# Tuning a minibinder against a Flavobacterium response regulator

The target was a response regulator from Flavobacterium, possibly just one domain of the full protein. Its binding site consisted mostly of loops, which formed a hydrophobic patch with acidic residues at the edges.

Target sequence: MNELRPIVLIDDDVDDIDMLIEAYKALPYKNELLTFHDSSEAYHYLTKNTVVPCLIISDMLMPKLTGLELYEKLRAFPGFKEYYIPFVFFSGAPVPPPTMGDNDLIMHYYFEKQCDFGELKKLLDTIIRQHSTVLEQ

Starting binder, a three-helix design of 64 residues: MSEESLLFLTQYALYVMEERGATKKYKRIAVDAIDRYVAISGDEEKVARFRRIARELREQLARQ

Here is the predicted structure of the unmutated complex.
Amino acid sequence: MNELRPIVLIDDDVDDIDMLIEAYKALPYKNELLTFHDSSEAYHYLTKNTVVPCLIISDMLMPKLTGLELYEKLRAFPGFKEYYIPFVFFSGAPVPPPTMGDNDLIMHYYFEKQCDFGELKKLLDTIIRQHSTVLEQ
Amino acid sequence: MSEESLLFLTQYALYVMEERGATKKYKRIAVDAIDRYVAISGDEEKVARFRRIARELREQLARQ
């Protein structure tokens, strides 16, 4: 089995993505990090290529396709859904209040970005450890 | 997108604008979400409210 599948990071904010790249470099993971600033480009890449990521980390409020739209379109794409790729939201906005809707995906797979680099690195590490092993089971 | 997902996206975009400031990007995302929600929803009260909010956001975008 190929255990070094890439991690995909989607975020239209260049400063946020640069910070996340630096945080990832400080972590011990060997997986290639594929980054996209354009959510439509990310969708096109993920549906047109045979590369199967082990984890997709996406911002929520992006132009063109929001993170939620991207998630829903990927889950509806026949060849893609069979891979059961973990998908998490990593946003600079507050976690949505529970009253905004009952959605276990949002409540369990939504993480708020931290401004402090050390905290950001720790949170990214937690996300990767917590979610990238789901595919190995 | 389902009515529930569009409602969530609409409410979340509006919430984020309150918490982080109403940038042009967030206004455009909110307007698009509202337009899509009102096109499929039978909830007349929410539809009327969101239409008014979208109108105001469009006016703000036009002034910028």

The patch included target Met60, Leu61, Met62 and Leu68, next to Tyr110 and a proline-rich loop running through Pro94 to Pro98. Target Asp12, Glu69 and Glu72 supplied negative charge. All structures and binding effects described here were predicted by computation, and none was measured. Each trial modified the best design so far, called the reference.

## Trial 1: Y12N

Binder Tyr12, on helix 1, lay against target Met60, Leu61, Ala93, Pro96, Met100 and Tyr110, and hydrogen-bonded to Tyr110 and the Pro94 backbone. Replacing it with asparagine was predicted to be advantageous, and the variant became the reference.

Asn12 hydrogen-bonded to target Ser91 and Tyr110. Nearby, binder Phe8 traded target Met100 for Pro97 and Pro98. The smaller side chain may have satisfied the local polar groups while letting the helix settle differently against the proline-rich loop.

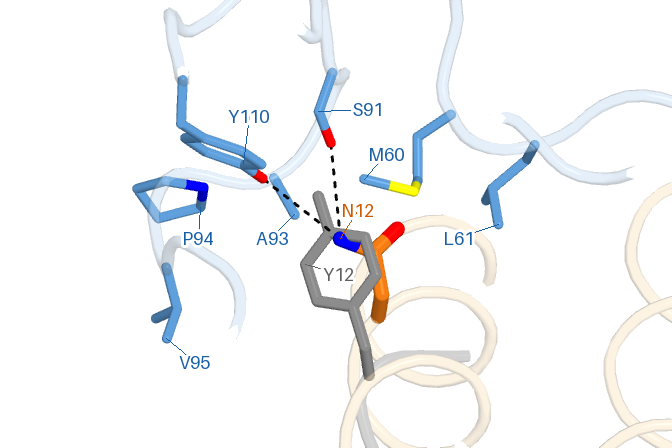
Y12N, with the old side chain in gray, the new one in orange and target residues, including Leu61, Ser91 and Tyr110, in blue. Dashes in these pictures mark polar contacts in a single prediction; only those that persist from model to model count as bonds in the text.

## Trial 2: R36K

Binder Arg36, on helix 2, formed a salt bridge with target Glu69. Lysine was predicted to be tolerated but offered no advantage, so the reference stayed.

Lys36 kept the bridge, suggesting that either positive side chain could serve here.

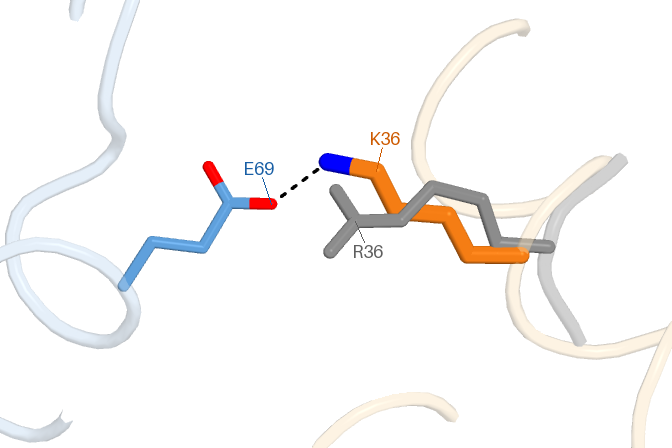
R36K beside target Glu69.

## Trial 3: E19R

Glu19, on the binder's first helix, had no consistent contact with the target. Predicted binding was stronger with arginine, and E19R was carried forward.

Arg19 found no lasting partner either, and binder Glu4 lost its contact with target Pro98, so the contacts did not explain the gain. Longer-range attraction to this acidic target was one possibility.

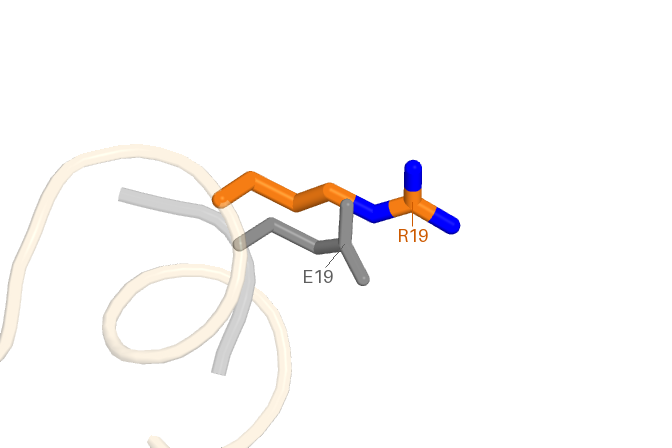
E19R, with no target residue near enough to draw.

## Trial 4: G42D

Binder Gly42 sat in the loop before helix 3, without engaging the target. Aspartate left predicted binding about the same and was not kept.

Asp42 also stayed off the interface, which probably made its charge unimportant.

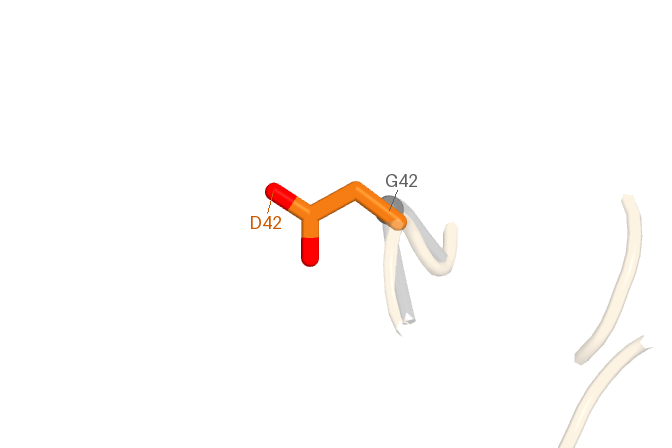
G42D, with no target residue in drawing range.

## Trial 5: E44T

Binder Glu44, on helix 3, had no regular partner on the target. The change to threonine was predicted to be neutral, and the reference stood.

Thr44 picked up no contacts, as might be expected outside the binding face.

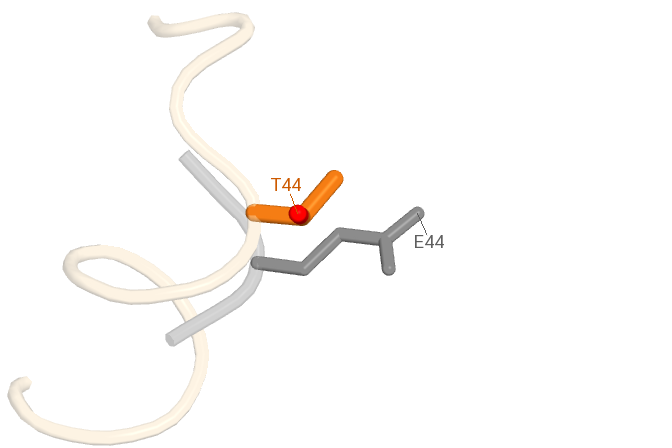
E44T, with no target residue close enough to appear.

## Trial 6: K25D

On helix 2, binder Lys25 made a salt bridge with target Asp12 and rested against Pro63. With aspartate, predicted binding was much weaker, and the reference kept its lysine.

Asp25 lost both interactions and placed a negative charge near target Asp12. Turning an attraction into a repulsion was the likely cause.

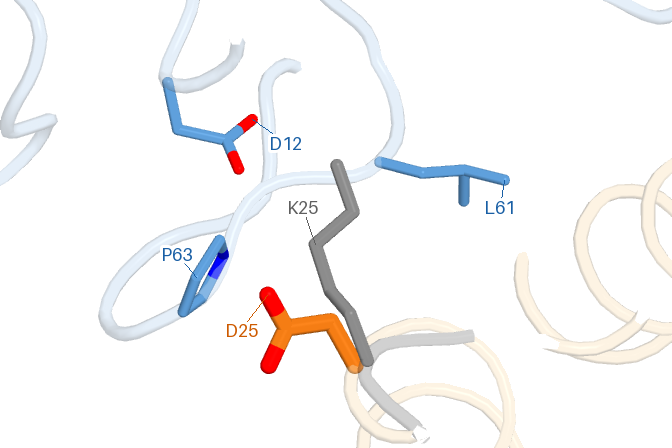
K25D near target Asp12, Leu61 and Pro63.

## Trial 7: A13L

Binder Ala13, on helix 1, touched target Leu61. Leucine was predicted to be severely damaging and was discarded.

The variant could not be placed reliably on the target, so there were no new contacts to read. Presumably the space beside target Leu61 fitted a methyl group but left no room for a larger side chain, even a hydrophobic one.

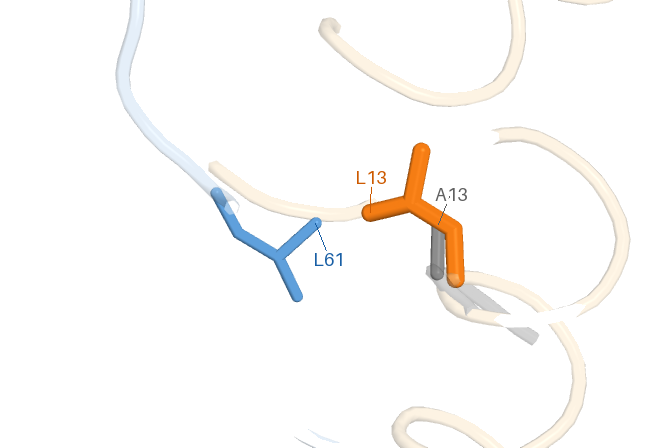
A13L next to target Leu61.

## Trial 8: M1S/L9F/I29L/R36E

Binder Met1, at the N-terminus, contacted target Leu68, Glu69 and Glu72, while Leu9 on helix 1 met target Thr66 and Leu68. On binder helix 2, Ile29 covered target Leu61 and Met62, and Arg36 paired with target Glu69. Together, the mutations made predicted binding far weaker, and none was kept.

No dependable binding arrangement emerged. Glu36 may have repelled target Glu69, and the other changes may have spoiled the hydrophobic fit, but their effects could not be separated.

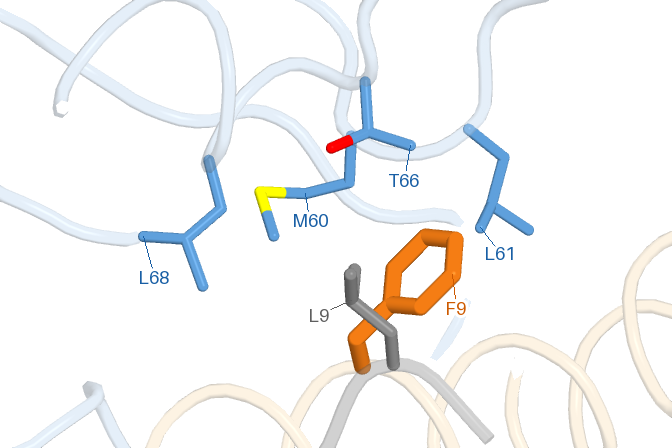
L9F among target Met60, Leu61, Thr66 and Leu68.

## Trial 9: F8H/N12Q/A13E/R20E

All four positions lay on binder helix 1. Phe8 nestled among target Met60, Leu68 and Pro96 to Pro98, and Asn12 hydrogen-bonded to target Ser91 and Tyr110. Ala13 touched target Leu61, while Arg20 only grazed target Gly92 and Lys113. The combination was predicted to be highly damaging, leaving the reference unchanged.

The binder adopted a different position. Its His8 met target Tyr84 and Val134, and Gln12 hydrogen-bonded to target Tyr84 and the Phe87 backbone. Binder Glu13 engaged target Tyr71 and Arg75, while Glu20 reached target Leu68 and Tyr110. The more polar helix face probably no longer matched the original patch, and these new contacts apparently did not compensate.

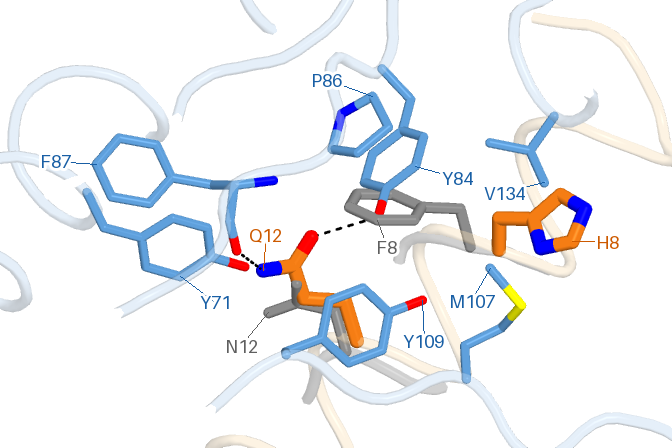
N12Q and F8H, with the reference binder overlaid on the variant's pose, near target Tyr71, Tyr84, Phe87, Tyr109 and Val134.

## Trial 10: F8I/L9A/R20K/I29T

Binder Phe8, Leu9 and Ile29 together covered target Met60, Leu61, Met62, Thr66, Leu68 and Pro96 to Pro98. Binder Arg20 skimmed target Gly92 and Lys113. Predicted binding fell sharply with these mutations, and they were dropped.

The model gave no trustworthy complex. Shrinking three hydrophobic side chains plausibly removed too much packing, although no single mutation could be blamed.

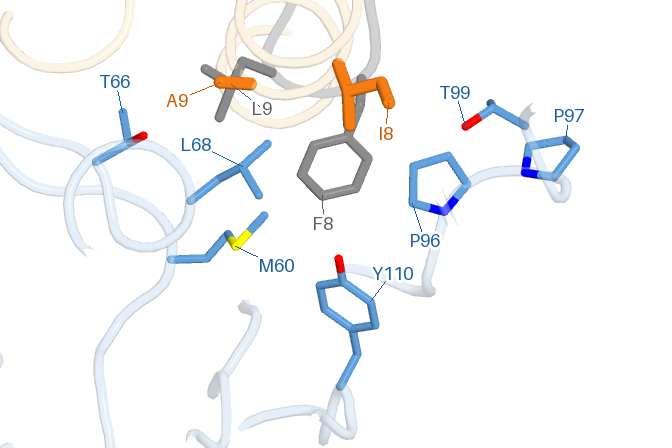
F8I and L9A with target residues including Met60, Thr66, Leu68 and Pro96.

## Trial 11: S5V/N12L/V16K/R20H

Along binder helix 1, Ser5 hydrogen-bonded to target Glu72, and Asn12 to target Ser91 and Tyr110. Binder Val16 sat against target Leu61 and Gly92, with Arg20 lightly touching target Gly92 and Lys113. This set was predicted to be strongly damaging and was not adopted.

The binder's placement became uncertain. Valine and leucine could not supply the side-chain hydrogen bonds, and Lys16 would have brought charge to a hydrophobic contact. Any of these might have contributed.

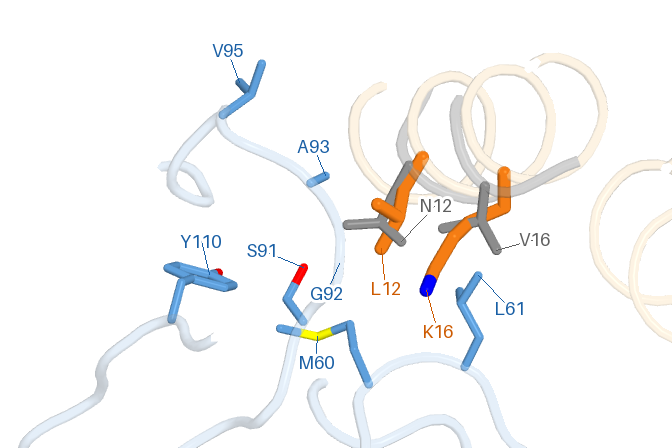
N12L and V16K with target residues including Leu61, Ser91, Gly92 and Tyr110.

## Trial 12: F8L/V16A/R20G/Y26L

Binder Phe8 lay between target Met60, Leu68 and the proline-rich loop. Binder Val16 and Tyr26, the latter on helix 2, both contacted target Leu61, while Arg20 sat at the fringe by target Gly92 and Lys113. The variant's predicted binding was much weaker, so the reference held.

No bound position could be assigned with confidence. Smaller side chains may have left gaps, and glycine may have loosened the end of helix 1.

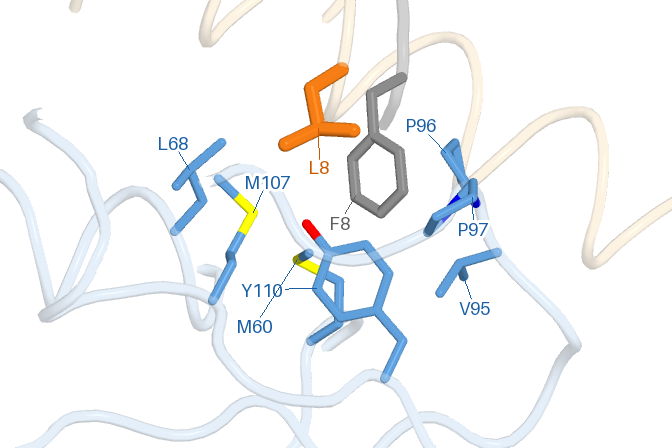
F8L with target residues including Met60, Leu68, Pro96 and Pro97.

## Trial 13: E59A

Binder Glu59, late in helix 3, made no persistent target contact. Alanine was predicted to be tolerated without benefit and was not retained.

Ala59 made none either, consistent with this helix acting mainly as a scaffold.

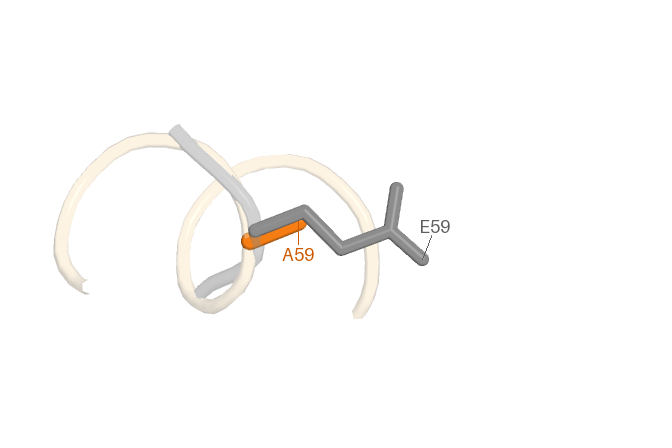
E59A, with no target residue near enough to show.

## Trial 14: A22P/K46R/R49K/I53L

Binder Ala22 lay in the loop after helix 1, and Lys46, Arg49 and Ile53 lay in helix 3. None was in sustained contact with the target. The four mutations together were predicted to be advantageous and entered the reference.

The new residues also stayed off the interface. Elsewhere, binder Leu9 gained contact with target Met60, and binder Ser5 lost its hydrogen bond to target Glu72, which did not clearly explain the gain. Proline may have stiffened the loop, or the helices may have packed better, but no mutation was tested alone.

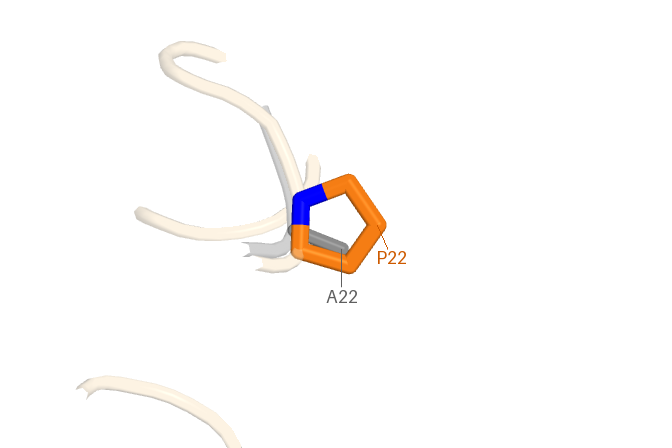
A22P, with no target residue within drawing distance.

## Trial 15: N12W

Binder Asn12 now touched target Leu61 as well as hydrogen-bonding to Ser91 and Tyr110. Tryptophan made predicted binding far weaker, and asparagine stayed.

The variant had no reliable docked position. Tyrosine had fitted here in the starting design, so an aromatic ring was possible, but the larger indole probably exceeded the space and could not reproduce asparagine's hydrogen bonds.

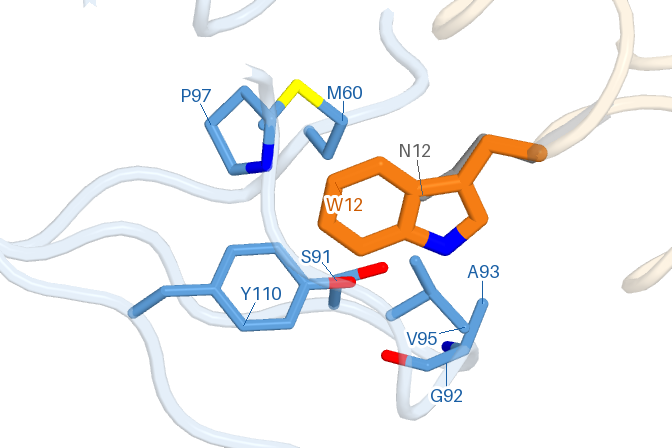
N12W, overlaid on the reference pose, with target residues including Met60, Ser91, Val95 and Tyr110.

## Trial 16: V16A

Binder Val16 rested on target Leu61 and Gly92. Alanine, this time on its own, was predicted to be very damaging and was rejected.

Ala16 only just reached target Leu61. Binder Ala13 also lost its contact with that residue, and binder Asn12 lost its hydrogen bond to target Tyr110. New contacts from binder Met1 to target Glu72 and from binder Lys25 to the target Leu61 backbone did not make up the difference. Valine's bulk seemed to help seat its neighbors.

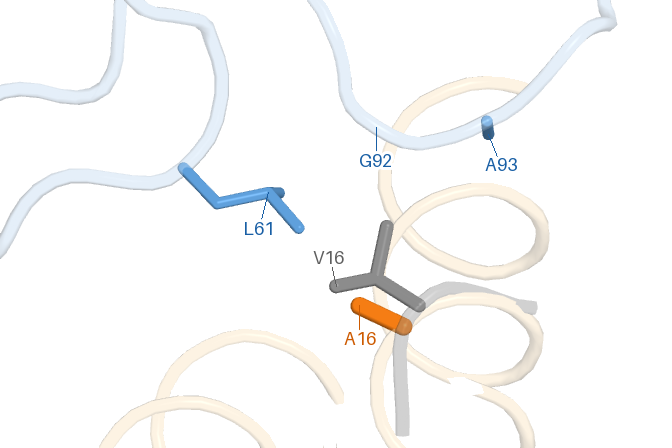
V16A beside target Leu61, Gly92 and Ala93.

## Trial 17: R36M

Binder Arg36 still formed its salt bridge with target Glu69. Predicted binding was weaker with methionine, so arginine remained.

Met36 made only a glancing contact with Glu69, although binder Asp32 was no longer unfavorably close to that target residue. Since lysine had been tolerated, positive charge appeared to matter more than a long side chain alone.

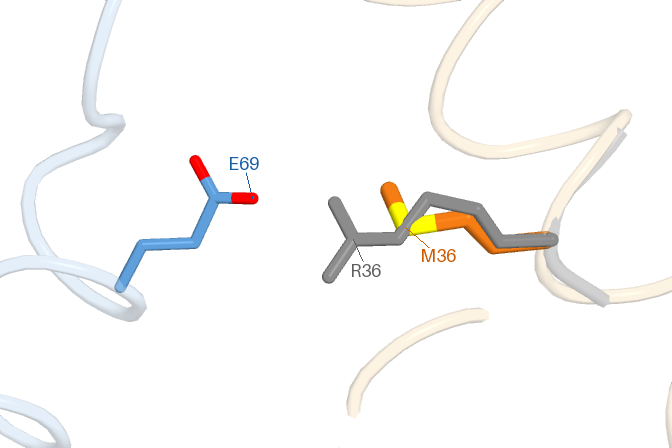
R36M beside target Glu69.

## Trial 18: S5D/L9Q/A13R/I29P

Binder Ser5 brushed target Leu68, Glu72, Pro98 and Met100, and binder Leu9 lay against target Met60, Thr66 and Leu68. Binder Ala13 and Ile29 shared target Leu61, with Ile29 also reaching Met62. The mutations were predicted to be severely damaging as a group and were not kept.

No credible bound arrangement was found. Possible causes included repulsion between Asp5 and target Glu72, polar Gln9 and bulky Arg13 on the hydrophobic patch, and proline disrupting helix 2.

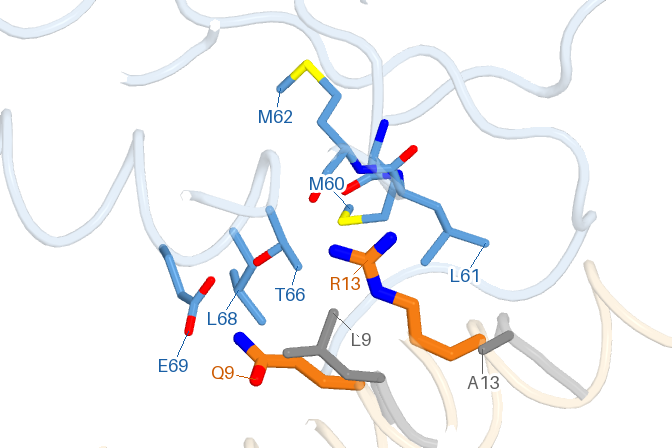
L9Q and A13R, overlaid on the reference pose, with target residues including Met60, Leu61, Thr66 and Leu68.

## The resulting design

The best design came from trial 14 and carried Y12N/E19R/A22P/K46R/R49K/I53L. Its interface was modelled with confidence, and its predicted binding was much stronger than that of the starting design.

Final sequence: MSEESLLFLTQNALYVMERRGPTKKYKRIAVDAIDRYVAISGDEERVAKFRRLARELREQLARQ

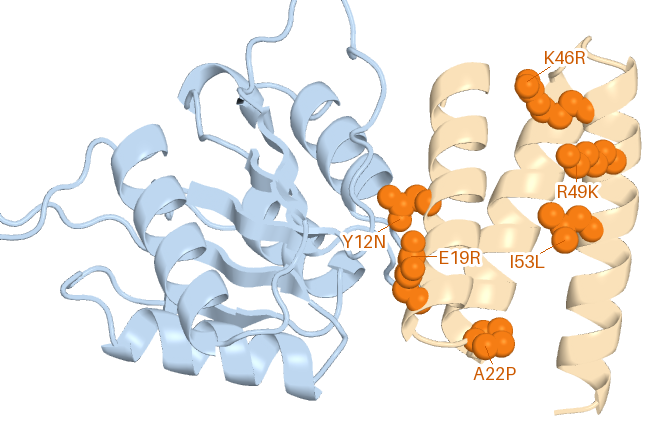
The whole final complex, with the target in pale blue, the binder in pale orange and side chains that differ from the start as orange spheres.

## What this target wanted from a binder

The predictions favored a closely fitted hydrophobic face. Binder Ala13, Val16, Tyr26 and Ile29 surrounded target Leu61, Phe8 and Leu9 covered target Met60 and Leu68, and Phe8 and Tyr15 lined the proline-rich loop. Single mutations supported a small side chain at position 13, valine's bulk at 16, and a compact hydrogen-bonding asparagine at 12, facing target Ser91 and Tyr110. Evidence for the other hydrophobic positions came only from contacts or combined mutations.

Around that face, the predictions favored positive charge: Lys25 opposite target Asp12, arginine or lysine at 36 opposite target Glu69, and arginine at 19 despite its lack of a direct partner. Binder Arg20 also paired with target Asp16 in the final model, though it was never changed alone. The connecting loops and helix 3 accepted the substitutions tried there.

The changes to avoid, by these predictions, were an acidic residue at binder position 25, loss of the positive charge at 36, oversized side chains at 12 or 13, and trimming Val16.